Tuning a minibinder against an FrmR family regulator

The binder covered a mostly helical surface on its target, an FrmR family DNA-binding transcriptional regulator from Pseudomonadota. There, hydrophobic side chains lay among charged ones, many of them arginines. The binder, 92 residues long, met this surface with two helices.

Target sequence: MRKDIKASCQKRLSRIEGQVRGLSKMVDEDRYCIDIVTQISAVRAALRRVEEEVLRDHVSHCVEHAITSGNKTDQREKIAELMAVIGRSDR

Starting binder: GEFERYLMRAAELAGQAARLFEQVSNMAAALAAEAPGLGREERRRRAEATARREAQALRTSRLALRVLKQAFEQLQREEREDERRRGGGHHR

Structure prediction before any mutation:
């Protein structure tokens, strides 16, 4: 993983940790349920963004490798890996 | 070749999907921050808009997957062509 992508993911995950702690506090305070659900939705969206950033970094690496590789077996393995990962995250 | 074109197109679509998910994240975060001051109808409208953007992001991601499958199929086709050239037509 590129160092700048790693730093971005770590920063986002740190923010998400705070959001989850805030959720726990909202539940403890009996905050309005719609506000709690809305905050849950925000945490889910933030996690999805982290997932897509990691996937994008992996796709970029595999594309660069496949284009520069003269080895068809290696290209096939990288493409199969990408298809499995993208298919899983689409759920 | 065709393989590289499919692969580059898939990467472009993945990038588009990532930008759409960024928009979803921003919309969801803004709604969460503003929700205590909004009426129920406005909260629902904002949530529905966020959901529509997420559906768009998912459709783009699925398209990237389909194009990536085309790249895989093209790679297999090129392997068969290379084998015919090496094994049959180019050696005498």
């Amino acid at each position: 993983m590129r160092k700048d992508i790693k730093a971005s993911c770590q920063k986002r995950l740190s923010r998400i940790e705070g959001q989850v702690r805030g959720l726990s506090k909202m539940v403890d305070e009996d905050r309005y349920c719609i506000d709690i659900v809305t905050q849950i939705s925000a945490v889910r969206a933030a996690l999805r963004r982290v997932e897509e950033e990691v996937l994008r970094d992996h796709v970029s690496h595999c594309v660069e490798h496949a284009i520069t590789s003269g080895n068809k077996t290696d290209q096939r393995e990288k493409i199969a890996e990408l298809m499995a990962v993208i298919g899983r995250s689409d759920r | 070749g065709e393989f590289e074109r499919y692969l580059m197109r898939a990467a472009e679509l993945a990038g588009q999907a990532a930008r759409l998910f960024e928009q979803v994240s921003n919309m969801a975060a803004a709604l969460a921050a503003e929700a205590p001051g909004l009426g129920r109808e406005e909260r629902r409208r904002r949530a529905e808009a966020t959901a529509r953007r997420e559906a768009q992001a998912l459709r783009t991601s699925r398209l990237a997957l389909r194009v990536l499958k085309q790249a895989f199929e093209q790679l297999q086709r090129e392997e068969r062509e290379d084998e015919r050239r090496r094994g049959g037509g180019h050696h005498r």

All structures and binding effects described here came from computation, not experiment. Each round mutated the current lead, meaning the best design so far, and was compared with it.

Round 1 changed E to I at position 79, and the prediction was weaker binding. This glutamate, in the binder's second helix, had touched target K72 and formed a salt bridge with target R76. Isoleucine cannot pair with a charge, a possible cause, but the variant could not be placed reliably on the target.

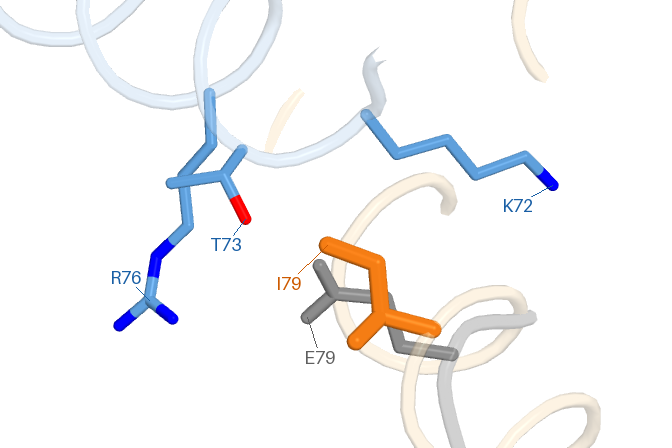
E to I at position 79 with target K72, T73 and R76, showing the old side chain in gray, the new one in orange and target residues in blue. Throughout, dashed lines are the polar contacts of just the one model drawn; the description keeps to bonds found in a majority of the models.

When round 2 introduced D to N at position 82, predicted binding declined. The aspartate, in the second helix, had only grazed target K72. Its negative charge may have helped near that lysine, though the new complex was too uncertain to tell.

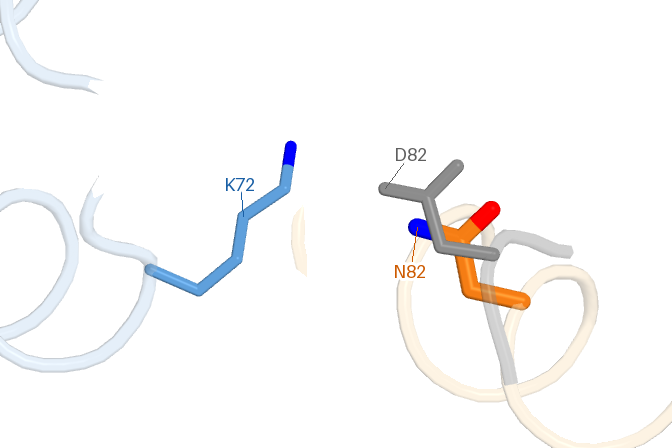
D to N at position 82, with target K72.

Given K to W at position 69 and E to D at position 79 in round 3, the binder was expected to bind worse. The lysine had rested against target M83, and the glutamate had paired with target R76. Without a dependable structure, the effects of a bulky ring and a shorter acid could not be separated.

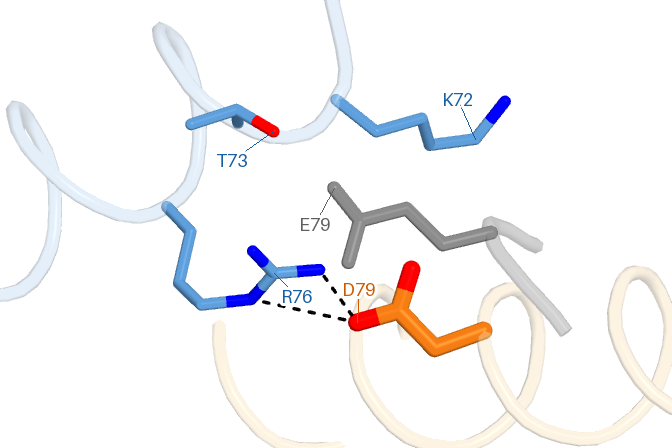
E to D at position 79, with target K72, T73 and R76.

Round 4 combined R to A at position 43 with R to L at position 62, and the prediction was far worse. These second-helix arginines had formed salt bridges with target D35 and D90, respectively. Removing both charges plausibly did the damage, but no trustworthy arrangement emerged. The starting design remained the current lead.

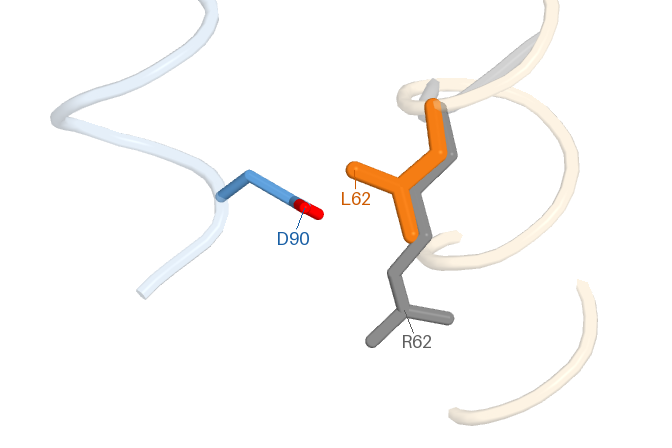
R to L at position 62, laid onto the earlier design's pose, with target D90.

With L to K at position 65 in round 5, modelled binding improved, and the variant became the current lead. The leucine, in the second helix, had lain against target M83 and I86. Lysine kept the I86 contact and formed a salt bridge with target D90, which binder R62 released, although it also approached the like charge of target R48. Its long stem and charged tip may suit this border between hydrophobic and polar surface. Binder L7 also gained target V59 and C62, and binder M8 gained target V63.

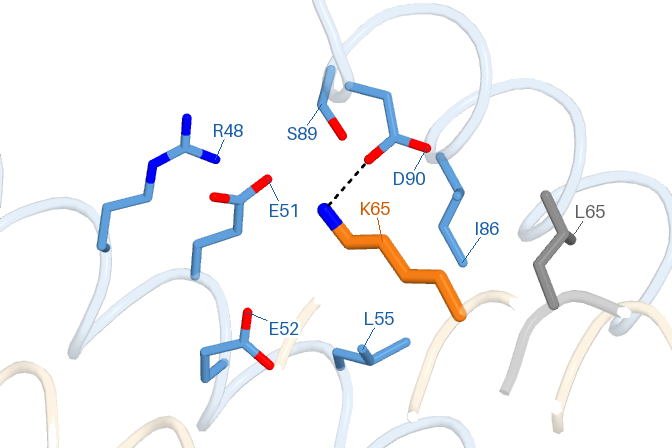
L to K at position 65, with target residues including R48, I86 and D90.

Carrying F to Y at position 21 and K to F at position 65, the round 6 variant was expected to bind far worse. The ring at 21, in the first helix, kept target A45, R48 and R49 but lost E52. Phenylalanine at 65 touched target L55 and I86 but gave up the bridge to D90. The whole binder shifted, and neither mutation could be blamed alone.

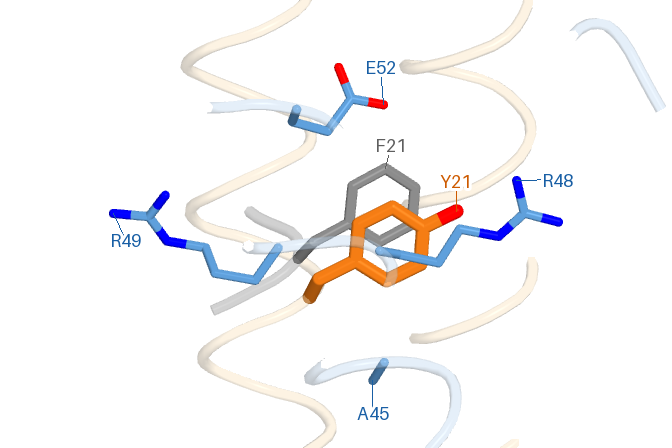
F to Y at position 21, with target A45, R48, R49 and E52.

Round 7 tried E to W at position 79, and the computed verdict was worse. Tryptophan spread across target Q75, R76 and I79 but lost the salt bridge to R76. Binder F3, L7 and M8 also lost contacts, suggesting that the large ring was accommodated at the first helix's expense.

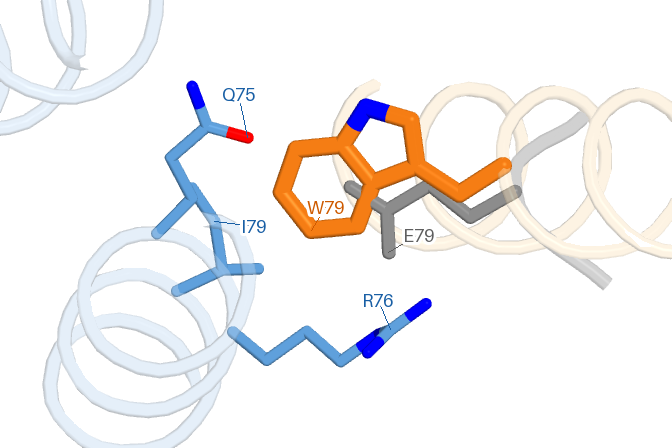
E to W at position 79, the old binder laid onto the new pose, with target Q75, R76 and I79.

When round 8 introduced A to F at position 14, predicted binding improved greatly. The alanine, in the first helix, had touched target L55 and R56. Phenylalanine kept both and reached target V59, probably filling hydrophobic space that a methyl group left empty. Binder A18 also met target E52, and binder S61 formed a hydrogen bond with target R48. The current lead now carried F14 and K65.

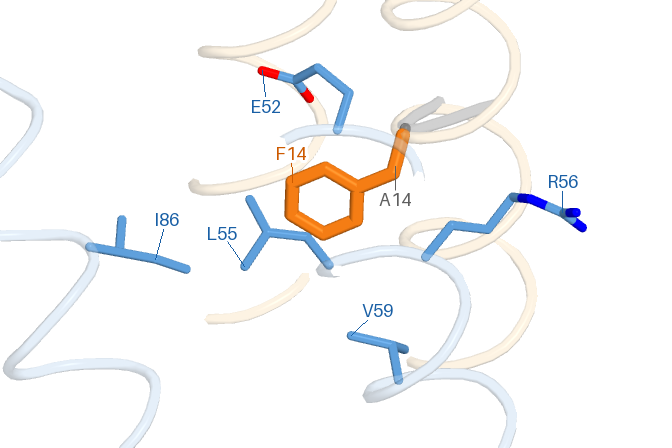
A to F at position 14, with target E52, L55, R56, V59 and I86.

Given N to E at position 26 in round 9, the binder was expected to bind about as before. Neither side chain made lasting contact with the target from this first-helix position, which probably explained the tie. A tie left the current lead in place.

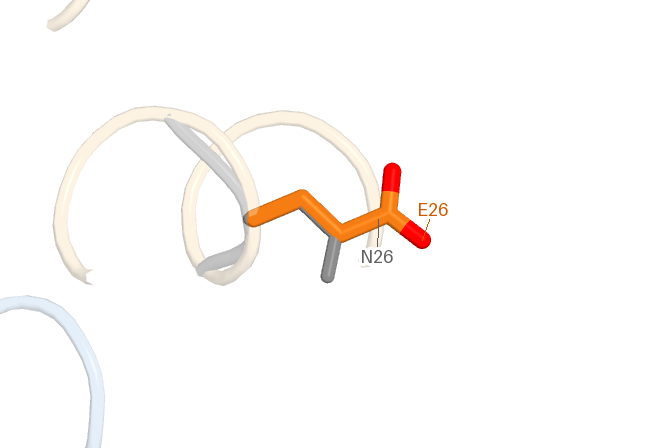
N to E at position 26, with no target residue close enough to draw.

Round 10 changed A to L at position 17, and the prediction was far worse. The alanine, in the first helix, had sat against target E52. Leucine may have been too large there or crowded the acid with a hydrophobic group, but no reliable structure was available to confirm either idea.

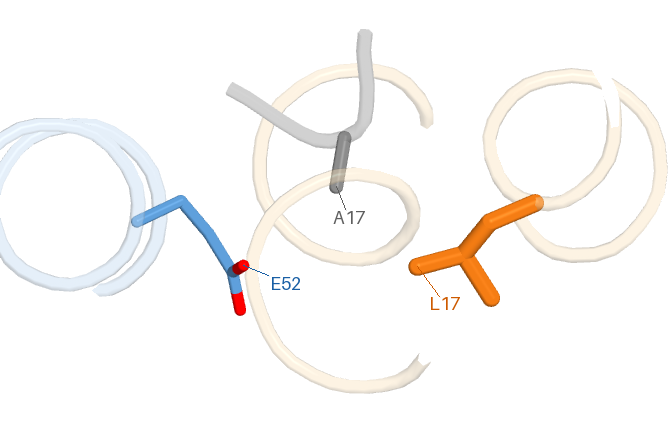
A to L at position 17, laid onto the earlier design's pose, with target E52.

With E to K at position 4 and E to N at position 78 in round 11, modelled binding held steady. Position 4 went from brushing target A66 to resting on target I67, while position 78 lost its salt bridge with target K72. The effects were perhaps small, or they cancelled.

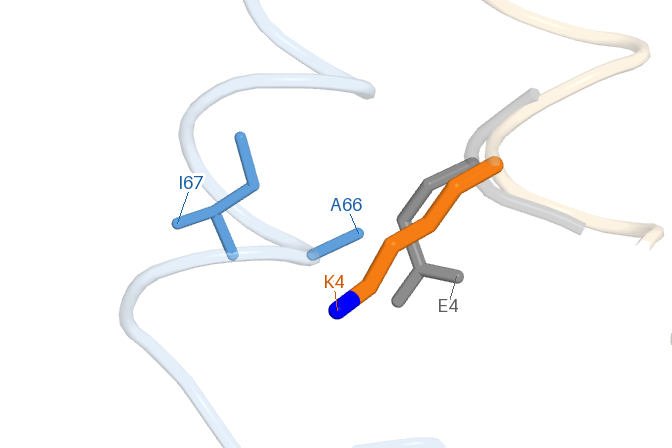
E to K at position 4, with target A66 and I67.

After L to D at position 75 and D to Y at position 82 in round 12, the binder was expected to bind no differently. The leucine had touched target K72, Q75 and R76, whereas aspartate held only R76, adding a salt bridge to it. Tyrosine at 82 lost a bridge to target K72 and found no steady partner. One charge pair may have replaced the other.

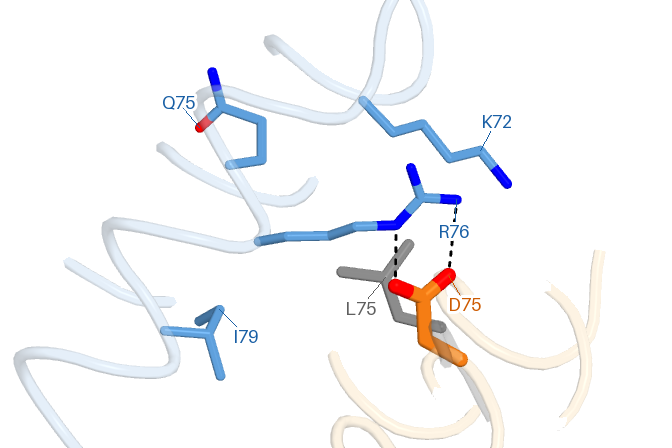
L to D at position 75, with target K72, Q75, R76 and I79.

Round 13 paired M to Q at position 8 with F to Y at position 72, and the prediction was little changed. Glutamine scarcely reached target V63, which methionine had leaned on. Tyrosine kept the ring's contacts with target I79 and A80 and added R76, so a hydroxyl appeared to fit there.

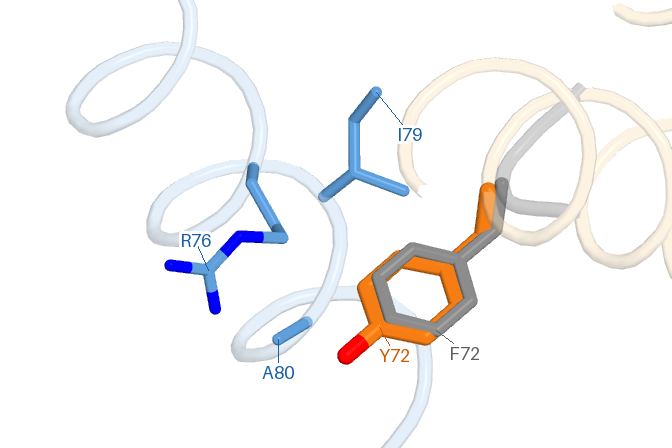
F to Y at position 72, with target R76, I79 and A80.

When round 14 introduced E to D at position 22, computed binding stayed level. The glutamate, in the first helix, had formed salt bridges with target R12 and R49. The shorter aspartate kept the R12 bridge and still touched R49, which apparently sufficed.

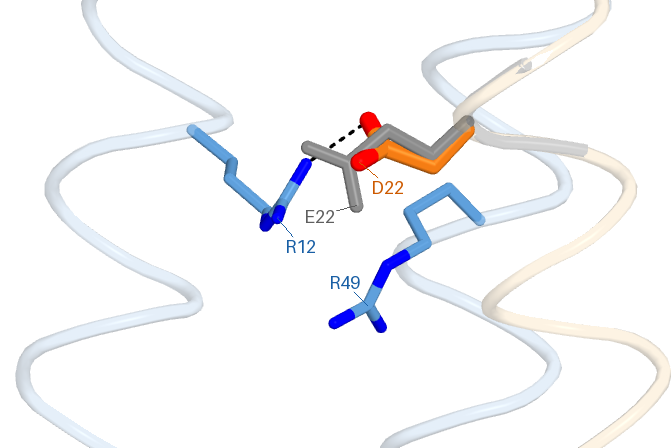
E to D at position 22, with target R12 and R49.

Given F to Y at position 21 and L to M at position 75 in round 15, the binder was expected to bind much the same. Tyrosine retained target A45, R48, R49 and E52, while methionine kept target R76 and exchanged K72 and Q75 for target I79. The tolerance of tyrosine cast suspicion on position 65 in round 6, although the surrounding design differed.

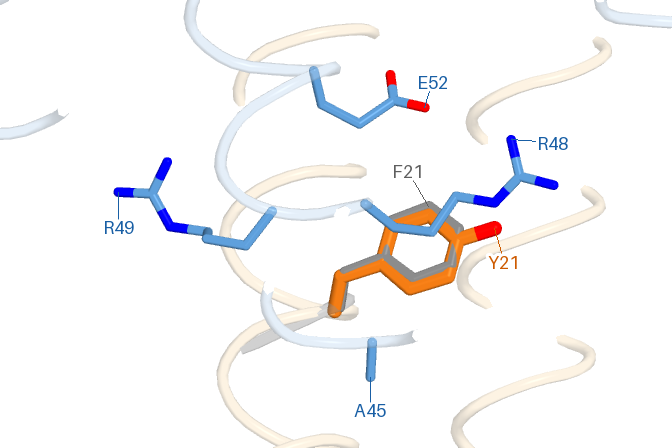
F to Y at position 21, with target A45, R48, R49 and E52.

Round 16 repeated E to I at position 79, and the computed verdict was no real difference. Isoleucine lay against target K72 and R76 without the glutamate's salt bridge. The same mutation had hurt in round 1, so the current lead, with F14 and K65, seemed less dependent on that bridge.

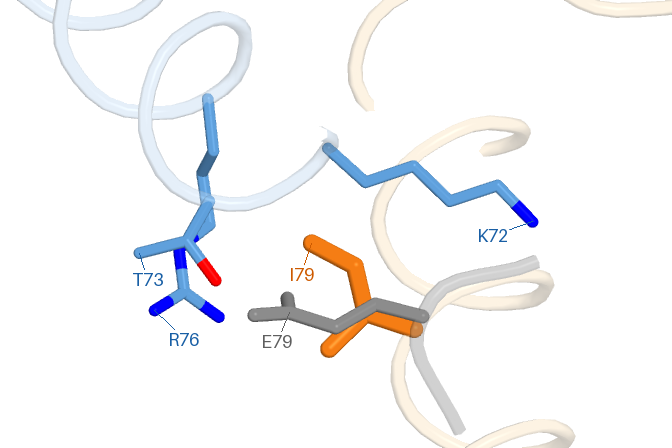
E to I at position 79, with target K72, T73 and R76.

When round 17 introduced F to Y at position 3 together with E to I at position 79, predicted binding improved, and both were kept. In the first helix, phenylalanine had touched target A66 and I79. Tyrosine kept A66 and instead met target Q75, forming a hydrogen bond with it. The isoleucine again rested on target K72 and R76. Since it had been neutral alone, the gain pointed to the tyrosine, at least in its company.

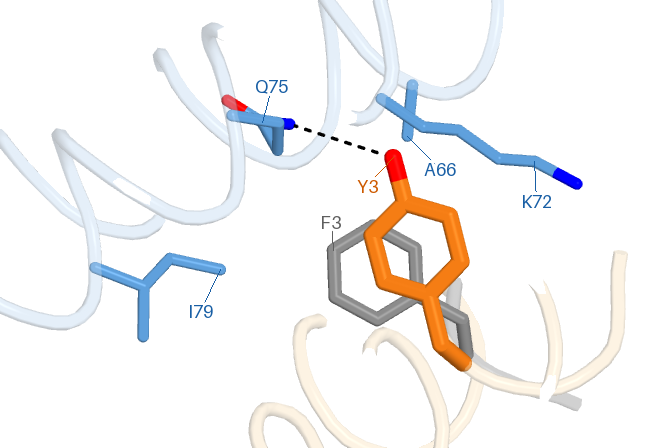
F to Y at position 3, with target A66, K72, Q75 and I79.

That variant, carrying Y3, F14, K65 and I79, was the best overall. It was predicted to bind far better than the start, with a confidently modelled interface.

Final binder: GEYERYLMRAAELFGQAARLFEQVSNMAAALAAEAPGLGREERRRRAEATARREAQALRTSRLAKRVLKQAFEQLQREIREDERRRGGGHHR

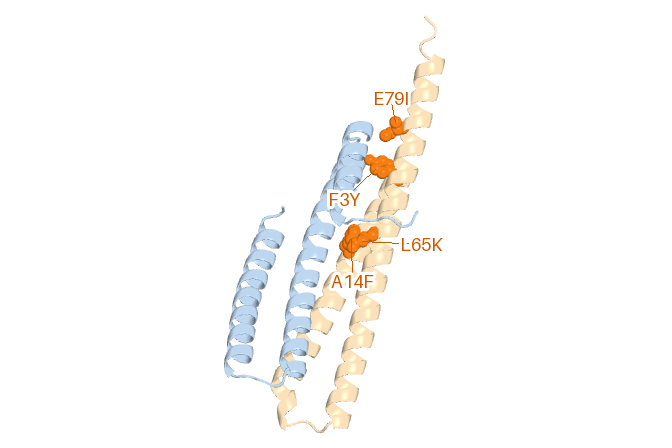
The whole final complex, with the target in pale blue, the binder in pale orange and side chains that differ from the start as orange spheres.

Along the binder's first helix, the predictions favored a large hydrophobic ring at 14 against target L55 and V59, and tyrosine at 3 within hydrogen-bonding reach of target Q75. They also favored a small residue at 17, and accepted phenylalanine or tyrosine at 21 and either acid at 22. On the second helix, they preferred lysine to leucine at 65, although its bridge to target D90 was absent from the final model. Binder L68 and F72 covered the hydrophobic patch around target I79 and M83.

The predictions argued against leucine at 17, removing the arginines at 43 and 62 together, and combining tyrosine at 21 with phenylalanine at 65. In the weaker designs, they also disfavored asparagine at 82 and tryptophan or isoleucine at 79. The edge facing target K72 and R76 tolerated lost salt bridges in designs that already carried F14 and K65.